The target is the protein with UniProt accession O13800, or possibly one domain of it. A nanobody (VHH) is modelled at a site formed by a strand and its neighbouring helices and loops.

Target sequence: MNQVTQFSGNSANLMLYWILKSYYSRFDRIMWIDTLGTFNPAALPLPCLEKTMLVRSFDAQGLKDAVDELESNLKSSEDQAYALCIDSFSNPIGLLMAQGNISFAHAFMMTLGRKCRILTRKFRLAVYLSTSLVYIKQLHLSKPALGNSWPFCLDHSYILEDQQHNKCLVHCNQSRKDLLGCSQLFLLLKGSFTHEYLTIDFYNGTPVSVSSKLHVSPSLYHSSTLNSPS

Starting nanobody: DVQLVESGGGLVQPGGSLRLSCAASGRTFSSYAVGWFRQAPGKEREFIGAISGSGGSTYYAVSEKGRFTISRDNSKNTLYLQMNSLRPEDTAVYYCAAKGYRSLFWSDYDYWGQGTLVTVSS

Predicted complex (target, then binder):
């Protein structure tokens, strides 16, 4: 809570759904900004949906308006805990950049990102973002979109790399509190968030998954999940 | 202040569509956030959704599952509710409401219309 966390990759929205499914009881109000039109209410339990406001914002101005509306609600209800999920943050920014106004689009993005971070410090607010990856040919790797200045708006950044067999590797890209190394690998089973998850431990204030059962903690991926440790 | 008048209600068959309008008069419409509510017989008033003054963001209670779309035309001082795939349980009096500050859904609305009845039955 009180942090800005980014998940990047084609499966990044699965992490947003997983976080809400696991932790919605910690929030009084949830705002989901859907910039792609792909929000799936079947992915969340009914009690979570009942405290969720769906926002449809398909351009950069709509995204700004939604964050401004959240700010107004935070000011009127300072004792309540909020979650903000943005799926996807990079899409409306990318559309704005594609119009040829790259300087303006960058300033817009940074202003909005800084606002989100300031709000998490001032109010009881957690922010979870999804962004795309871009491939860097010279380095033979993918990294989060939005350029080199964008990470200054984030507390945590994780990269999801799709794997065969409906699995996804999760890399810690950036963490302000991860002192044990940011290259930890976690395995997430795509398509199921019940007893087939591998346990995800972000250690540094990121939500820790409570899994059903897993026989062993593998050095490689597995289709099973561990029992709840707490 | 602002006065709101709903129109477009009526009888429609299940599976049908209906578009409601809300005409605003008095104050500058674009400075208000506006939304739709409904009240079925014997039930409490229920939030459907809202739209920002600029129209850049629309807000929905998730229970509607995307069947309803809210829009506004500030040049005509009009708010719209497009309802598709209507079901008998959508039968209610539909109200538009306006709010003089930015918060759209987790606080009380200040101005209300008289309502328009929508009946979904064969």
């Amino acid at each position: 809570m009180n942090q800005v966390t980014q998940f990047s990759g084609n499966s990044a929205n699965l992490m947003l759904y997983w976080i809400l499914k696991s932790y919605y009881s910690r929030f009084d109000r949830i705002m989901w900004i859907d910039t792609l039109g792909t929000f799936n209410p079947a992915a969340l339990p009914l009690p979570c949906l009942e405290k969720t406001m769906l926002v449809r914002s398909f351009d950069a101005q709509g995204l700004k308006d939604a964050v401004d509306e959240l700010e107004s609600n935070l000011k009127s209800s300072e004792d309540q805990a909020y979650a903000l999920c943005i799926d996807s943050f990079s899409n409306p920014i990318g559309l704005l950049m594609a119009q040829g106004n790259i300087s303006f689009a960058h300033a817009f993005m940074m202003t909005l990102g800084r606002k989100c971070r300031i709000l998490t410090r001032k109010f009881r607010l957690a922010v979870y973002l999804s962004t795309s990856l871009v491939y860097i040919k010279q380095l033979h790797l993918s990294k989060p979109a939005l350029g080199n200045s964008w990470p200054f708006c984030l507390d945590h950044s994780y990269i999801l790399e799709d794997q065969q067999h409906n699995k996804c590797l999760v890399h810690c890209n950036q963490s302000r509190k991860d002192l044990l190394g940011c290259s930890q690998l976690f395995l997430l089973l795509k398509g199921s968030f019940t007893h087939e998850y591998l346990t995800i431990d972000f250690y540094n204030g990121t939500p820790v998954s409570v899994s059903s059962k897993l026989h062993v903690s593998p050095s490689l991926y597995h289709s099973s999940t561990l029992n709840s440790p707490s | 202040d602002v006065q709101l008048v709903e129109s477009g209600g009526g009888l429609v068959q299940p599976g049908g569509s209906l578009r409601l309008s809300c005409a605003a008069s008095g104050r500058t419409f674009s400075s208000y956030a506006v939304g739709w509510f409904r009240q079925a017989p014997g039930k409490e008033r229920e939030f459907i959704g809202a739209i920002s003054g600029s129209g850049g963001s629309t807000y929905y209670a998730v229970s509607e599952k995307g069947r309803f779309t809210i829009s506004r035309d500030n040049s005509k001082n009009t708010l719209y509710l497009q309802m598709n795939s209507l079901r008998p349980e959508d039968t209610a009096v539909y109200y538009c409401a306006a709010k003089g500050y930015r918060s759209l859904f987790w606080s009380d609305y200040d101005y209300w219309g008289q309502g328009t009845l929508v009946t979904v039955s064969s």

The strand spans target Thr52 to Ser57, with Phe39, Pro41, Leu49 and the helical residues Asp65, Glu69 and Asn73 nearby. Numbering is sequential along each chain and follows no antibody scheme. All structures and binding changes are computed predictions, not measurements. Each mutant carries replacements in the baseline, the best nanobody up to that point.

## Mutant 1: T58E, S103R

In CDR2, Thr58 shares a backbone hydrogen bond with target Arg56, while Ser103 in CDR3 grazes target Glu69, Ser72 and Asn73. The affinity of the T58E/S103R mutant is estimated to be close to that of the baseline, which is retained.

Glu58 keeps the backbone bond, forms a salt bridge with target Arg56 and rests against target Phe58. Arg103 only brushes target Glu69. Binder Val62 loses contact with target Phe39, Leu49 and Thr52, possibly offsetting the gains.

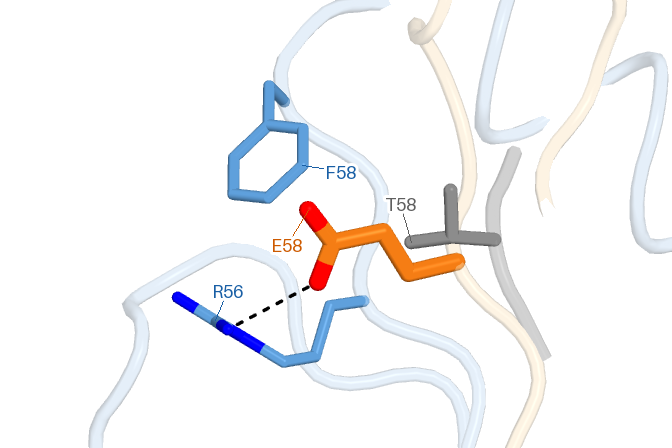
T58E beside target Arg56 and Phe58, with the old side chain gray, the new one orange and target residues blue. Each close-up shows one of several predicted models, with close polar atoms joined by dashes; the text counts only contacts that most of the models share.

## Mutant 2: T58W, R102S

T58W enlarges the residue paired with target Arg56, and R102S removes a CDR3 arginine that has no consistent partner. The model expects binding to fall sharply, and both replacements are discarded.

No reliable pose emerges, so contacts cannot explain the loss. A bulky indole may disrupt the strand pairing, but neither replacement is tested alone.

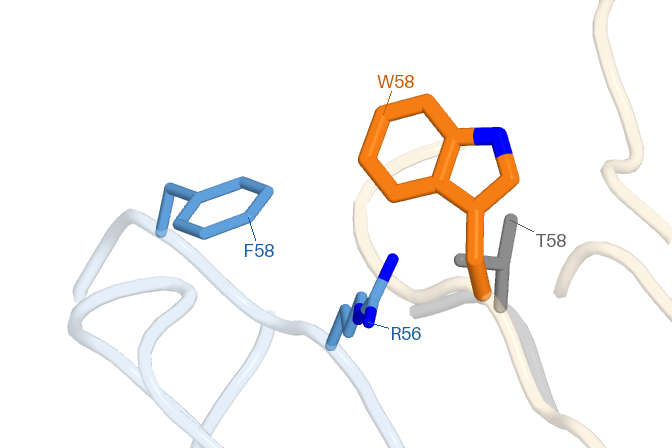
T58W with target Arg56 and Phe58.

## Mutant 3: T58E, S103A, W106Y

T58E, at the strand pairing, accompanies S103A and W106Y in CDR3. Ser103 makes only glancing contact, whereas Trp106 lies against target Arg29, Met53, Asn73 and Tyr82. The predicted hold on the target is neither tighter nor looser, and the starting design remains the baseline.

Tyr106 retains target Arg29 and Met53, suggesting that a smaller ring suffices. Glu58 meets target Phe58 but forms no salt bridge here, and Ala103 stays peripheral.

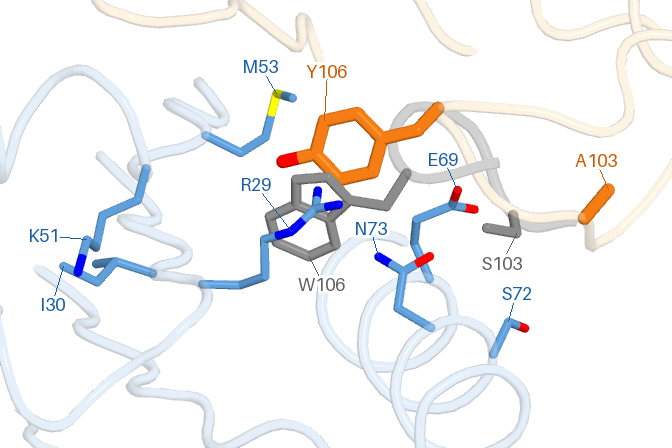
W106Y and S103A with target residues including Arg29, Met53, Glu69 and Asn73.

## Mutant 4: V62L

Framework Val62 sits in a largely hydrophobic patch formed by target Phe39, Leu49, Thr52 and Leu54. Once V62L is made, the predicted interaction is strengthened, and this mutant becomes the baseline.

Leu62 touches the same residues, so its additional carbon probably fills the patch more completely. The improvement comes despite the loss of a hydrogen bond from binder Ser57 to the backbone of target Gly62.

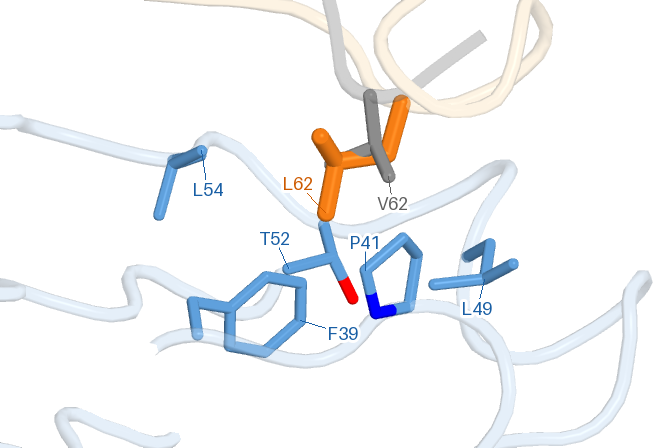
V62L among target Phe39, Pro41, Leu49, Thr52 and Leu54.

## Mutant 5: T58E

With Leu62 in place, the only replacement is at Thr58, the backbone partner of target Arg56. The estimated affinity of the T58E mutant is similar to that of the baseline, which stands.

Glu58 adds the salt bridge to target Arg56 and contact with target Phe58, while binder Trp106 loses target Arg29. The cost of desolvating the paired charges may cancel their attraction.

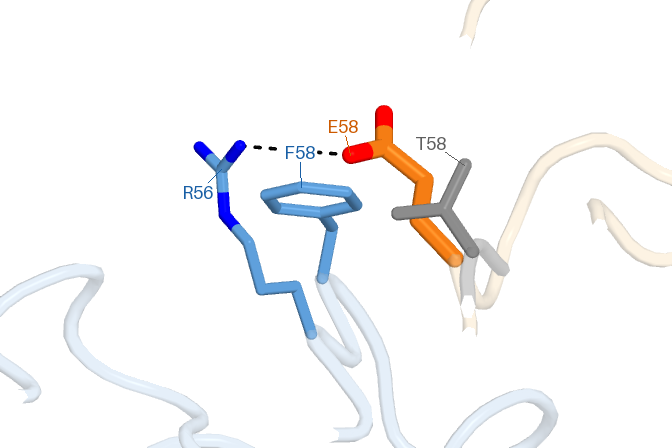
T58E alongside target Arg56 and Phe58.

## Mutant 6: G56N, T58E, K65Y

Gly56 in CDR2 skims target Arg56 and Ser57, Thr58 pairs with the target strand, and framework Lys65 touches target Leu46. For G56N, T58E and K65Y together, the model expects binding to rise slightly. All three are carried forward.

Asn56 makes a backbone hydrogen bond with target Phe58, and Glu58 forms its salt bridge. Tyr65 lies against target Phe39, Pro41 and Leu54, extending coverage of the hydrophobic patch. T58E alone is neutral, so the gain probably requires at least one of the others.

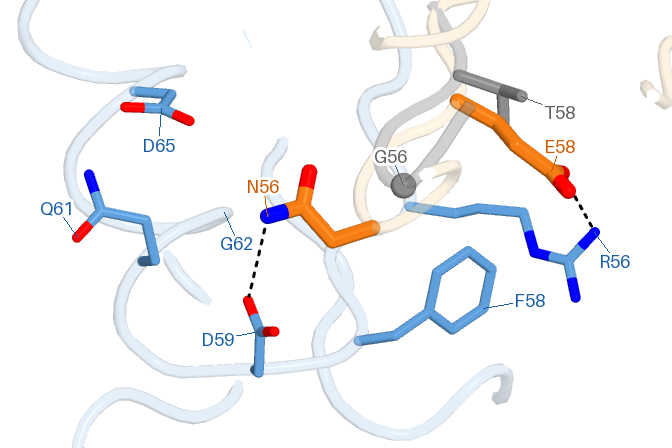
G56N and T58E with target residues including Arg56, Phe58 and Asp59.

## Mutant 7: Y65K, R102G, F105W

Y65K removes the ring from the hydrophobic patch, and R102G removes an unpartnered side chain. F105W enlarges a CDR3 residue that touches target Glu69 and bonds to it through the binder backbone. The modelled hold is about as tight as before, and none is kept.

Lys65 returns to target Leu46, and Trp105 reaches target Met31 and Met53, while binder Asn56 and Glu58 lose target Phe58. Gains and losses may balance, leaving the contribution of Tyr65 unresolved.

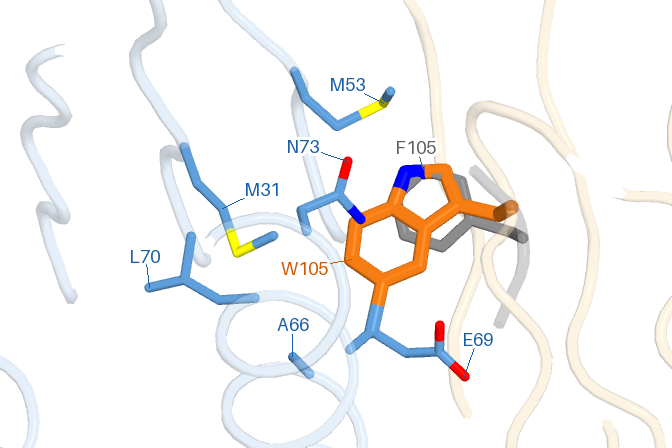
F105W with target residues including Met31, Met53 and Glu69.

## Mutant 8: W106Q

In the baseline, Trp106 contacts target Met31, Met53, Leu70 and Asn73. With W106Q, the computed interaction is preserved, and the baseline is unchanged.

Gln106 merely grazes target Ser76 and Ser77. Binder Ser54 and Ser103 gain hydrogen bonds to target Asp65 and Glu69, respectively. Either these compensate, or the indole contributes less than its broad contact suggests.

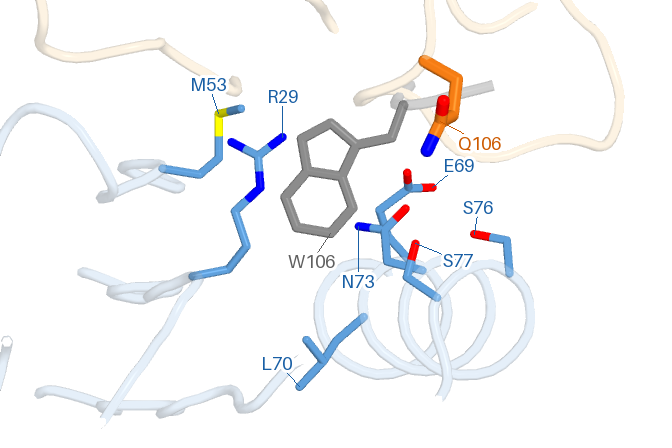
W106Q with target residues including Met53, Asn73, Ser76 and Ser77.

## Mutant 9: F105W, W106Y

These replacements enlarge Phe105, beside target Glu69, and shrink Trp106, which covers target Met31, Met53, Leu70 and Asn73. The mutant's affinity is estimated to be near that of the baseline, and it is set aside.

Trp105 takes over target Met31, Met53 and Asn73, and Tyr106 hydrogen-bonds to target Arg29. The packing appears to be mostly redistributed between neighbours.

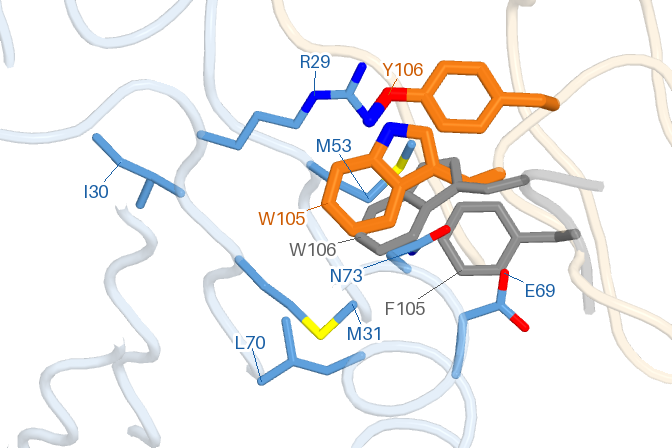
F105W and W106Y with target residues including Arg29, Met31, Met53 and Asn73.

## Mutant 10: S54R

Ser54 in CDR2 has no persistent target contact in the baseline. For S54R, binding is expected to rise slightly, and Arg54 joins the baseline.

Arg54 also lacks a stable partner, so the contacts do not explain the gain. Longer-range attraction to acidic residues such as target Asp65 is one possibility.

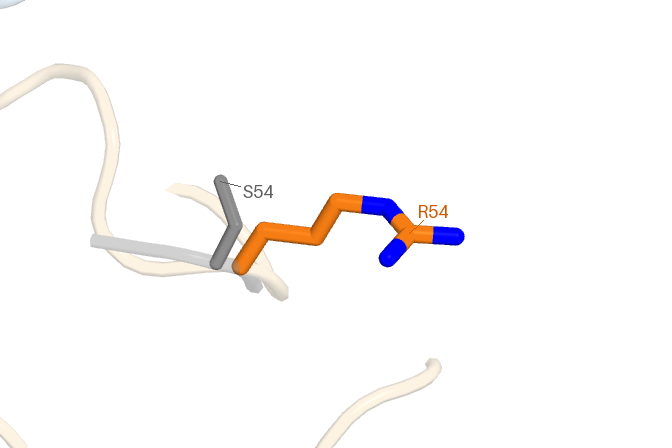
S54R, with no target residue close enough to be drawn.

## Mutant 11: S57T

Binder Ser57, in CDR2, hydrogen-bonds to the backbone of target Gly62. S57T leaves the predicted hold neither tighter nor looser and is not adopted.

Thr57 loses that bond and only skirts the strand, and binder Phe105 loses target Glu69. A new salt bridge between binder Arg54 and target Asp65 may make up the difference.

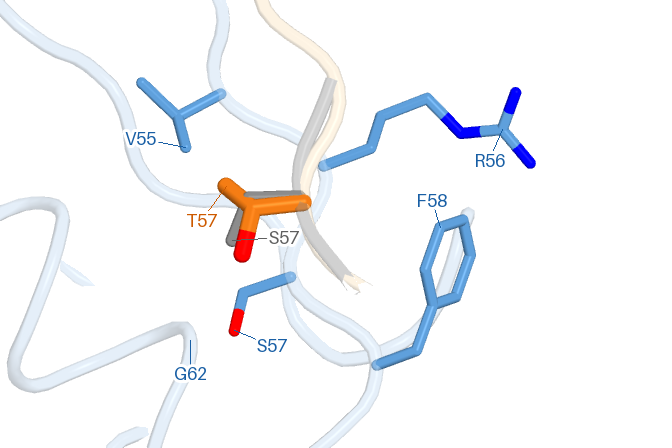
S57T with target Val55, Arg56, Ser57, Phe58 and Gly62.

## Mutant 12: S57T, F105W, W106Y

Binder Ser57 bonds to target Gly62, Phe105 meets target Glu69, and Trp106 now rests on target Met53 and Asn73. After S57T, F105W and W106Y, the modelled interaction is maintained, and the baseline stays.

Here Thr57 keeps the bond, so its methyl group need not prevent it. Trp105 spreads over target Arg29, Met31, Met53 and Asn73, and Tyr106 bonds to target Arg29. Binder Asn56 and Glu58 lose target Phe58, perhaps cancelling the added packing.

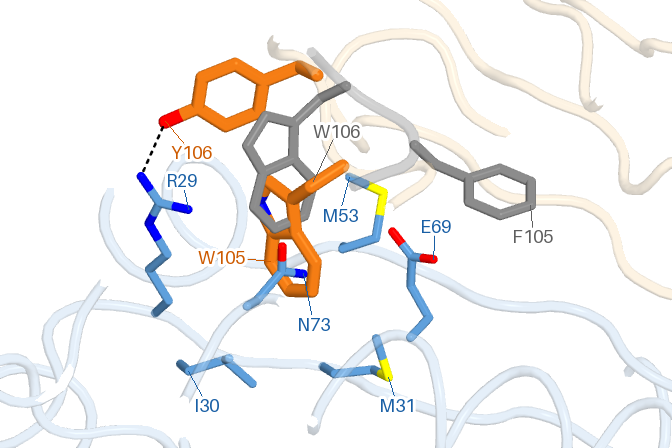
F105W and W106Y with target residues including Arg29, Met31, Met53 and Glu69.

## Mutant 13: S57T, S103A

S57T alters the serine bonded to target Gly62, and S103A alters one that brushes target Glu69. The estimated affinity is comparable to that of the baseline, and neither is retained.

Thr57 loses the hydrogen bond, and Ala103 remains marginal. Binder Phe105 and Trp106 give up target Glu69 and Met53, which binder Arg102 and Leu104 pick up. CDR3 seems to have several similarly favorable arrangements.

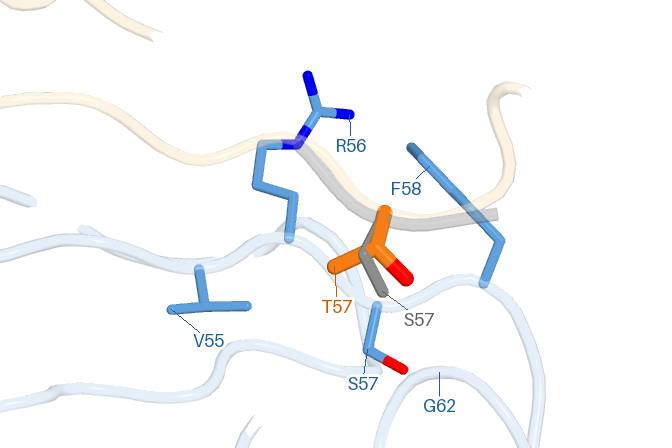
S57T near target Val55 to Phe58 and Gly62.

## Mutant 14: S103A, F105W

Both replaced residues face target Glu69, Ser103 loosely and Phe105 through packing and a backbone hydrogen bond. For S103A with F105W, the model expects binding to hold steady, leaving the baseline in place.

The backbone of Ala103 now supplies the bond to target Glu69, and Trp105 lies against target Met53, apparently an even exchange.

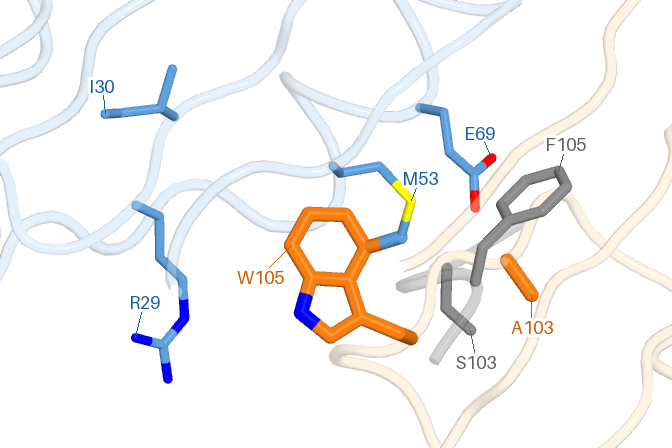
F105W and S103A, with the old binder laid onto the new pose, beside target Arg29, Ile30, Met53 and Glu69.

## Final design and target preferences

The best design carries S54R, G56N, T58E, V62L and K65Y. It is predicted to bind far better than the starting nanobody, with moderate confidence in the modelled interface.

Final nanobody: DVQLVESGGGLVQPGGSLRLSCAASGRTFSSYAVGWFRQAPGKEREFIGAISGRGNSEYYALSEYGRFTISRDNSKNTLYLQMNSLRPEDTAVYYCAAKGYRSLFWSDYDYWGQGTLVTVSS

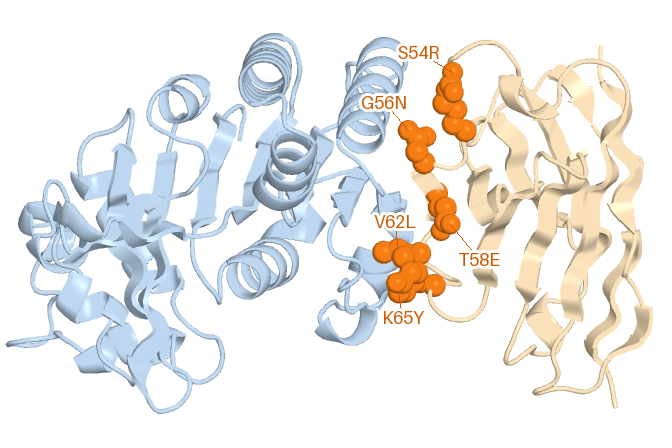
The final complex, with the target pale blue, the binder pale orange and side chains that differ from the start as orange spheres.

The predictions favor backbone pairing along the target strand and adjoining loop, with binder Asn56, Glu58 and Tyr60 bonded to target Phe58, Arg56 and Leu54. The aromatic binder residues Phe47 and Tyr59 cover target Met53, although neither is varied. The clearest preference is for leucine over valine at binder position 62, against target Phe39, Leu49, Thr52 and Leu54. Smaller predicted gains come from binder Arg54 and from Asn56, Glu58 and Tyr65 as a group, which places an acid beside target Arg56 and a ring beside target Pro41.

CDR3 meets the helix around target Glu69 and Asn73 and appears tolerant. Binder position 105 accepts phenylalanine or tryptophan, and 106 accepts even glutamine, but no mutant altering this loop improves predicted binding. The combination to avoid is T58W with R102S. Bulk at the strand pairing is the likelier cause, since another mutant loses binder Arg102 without a predicted penalty.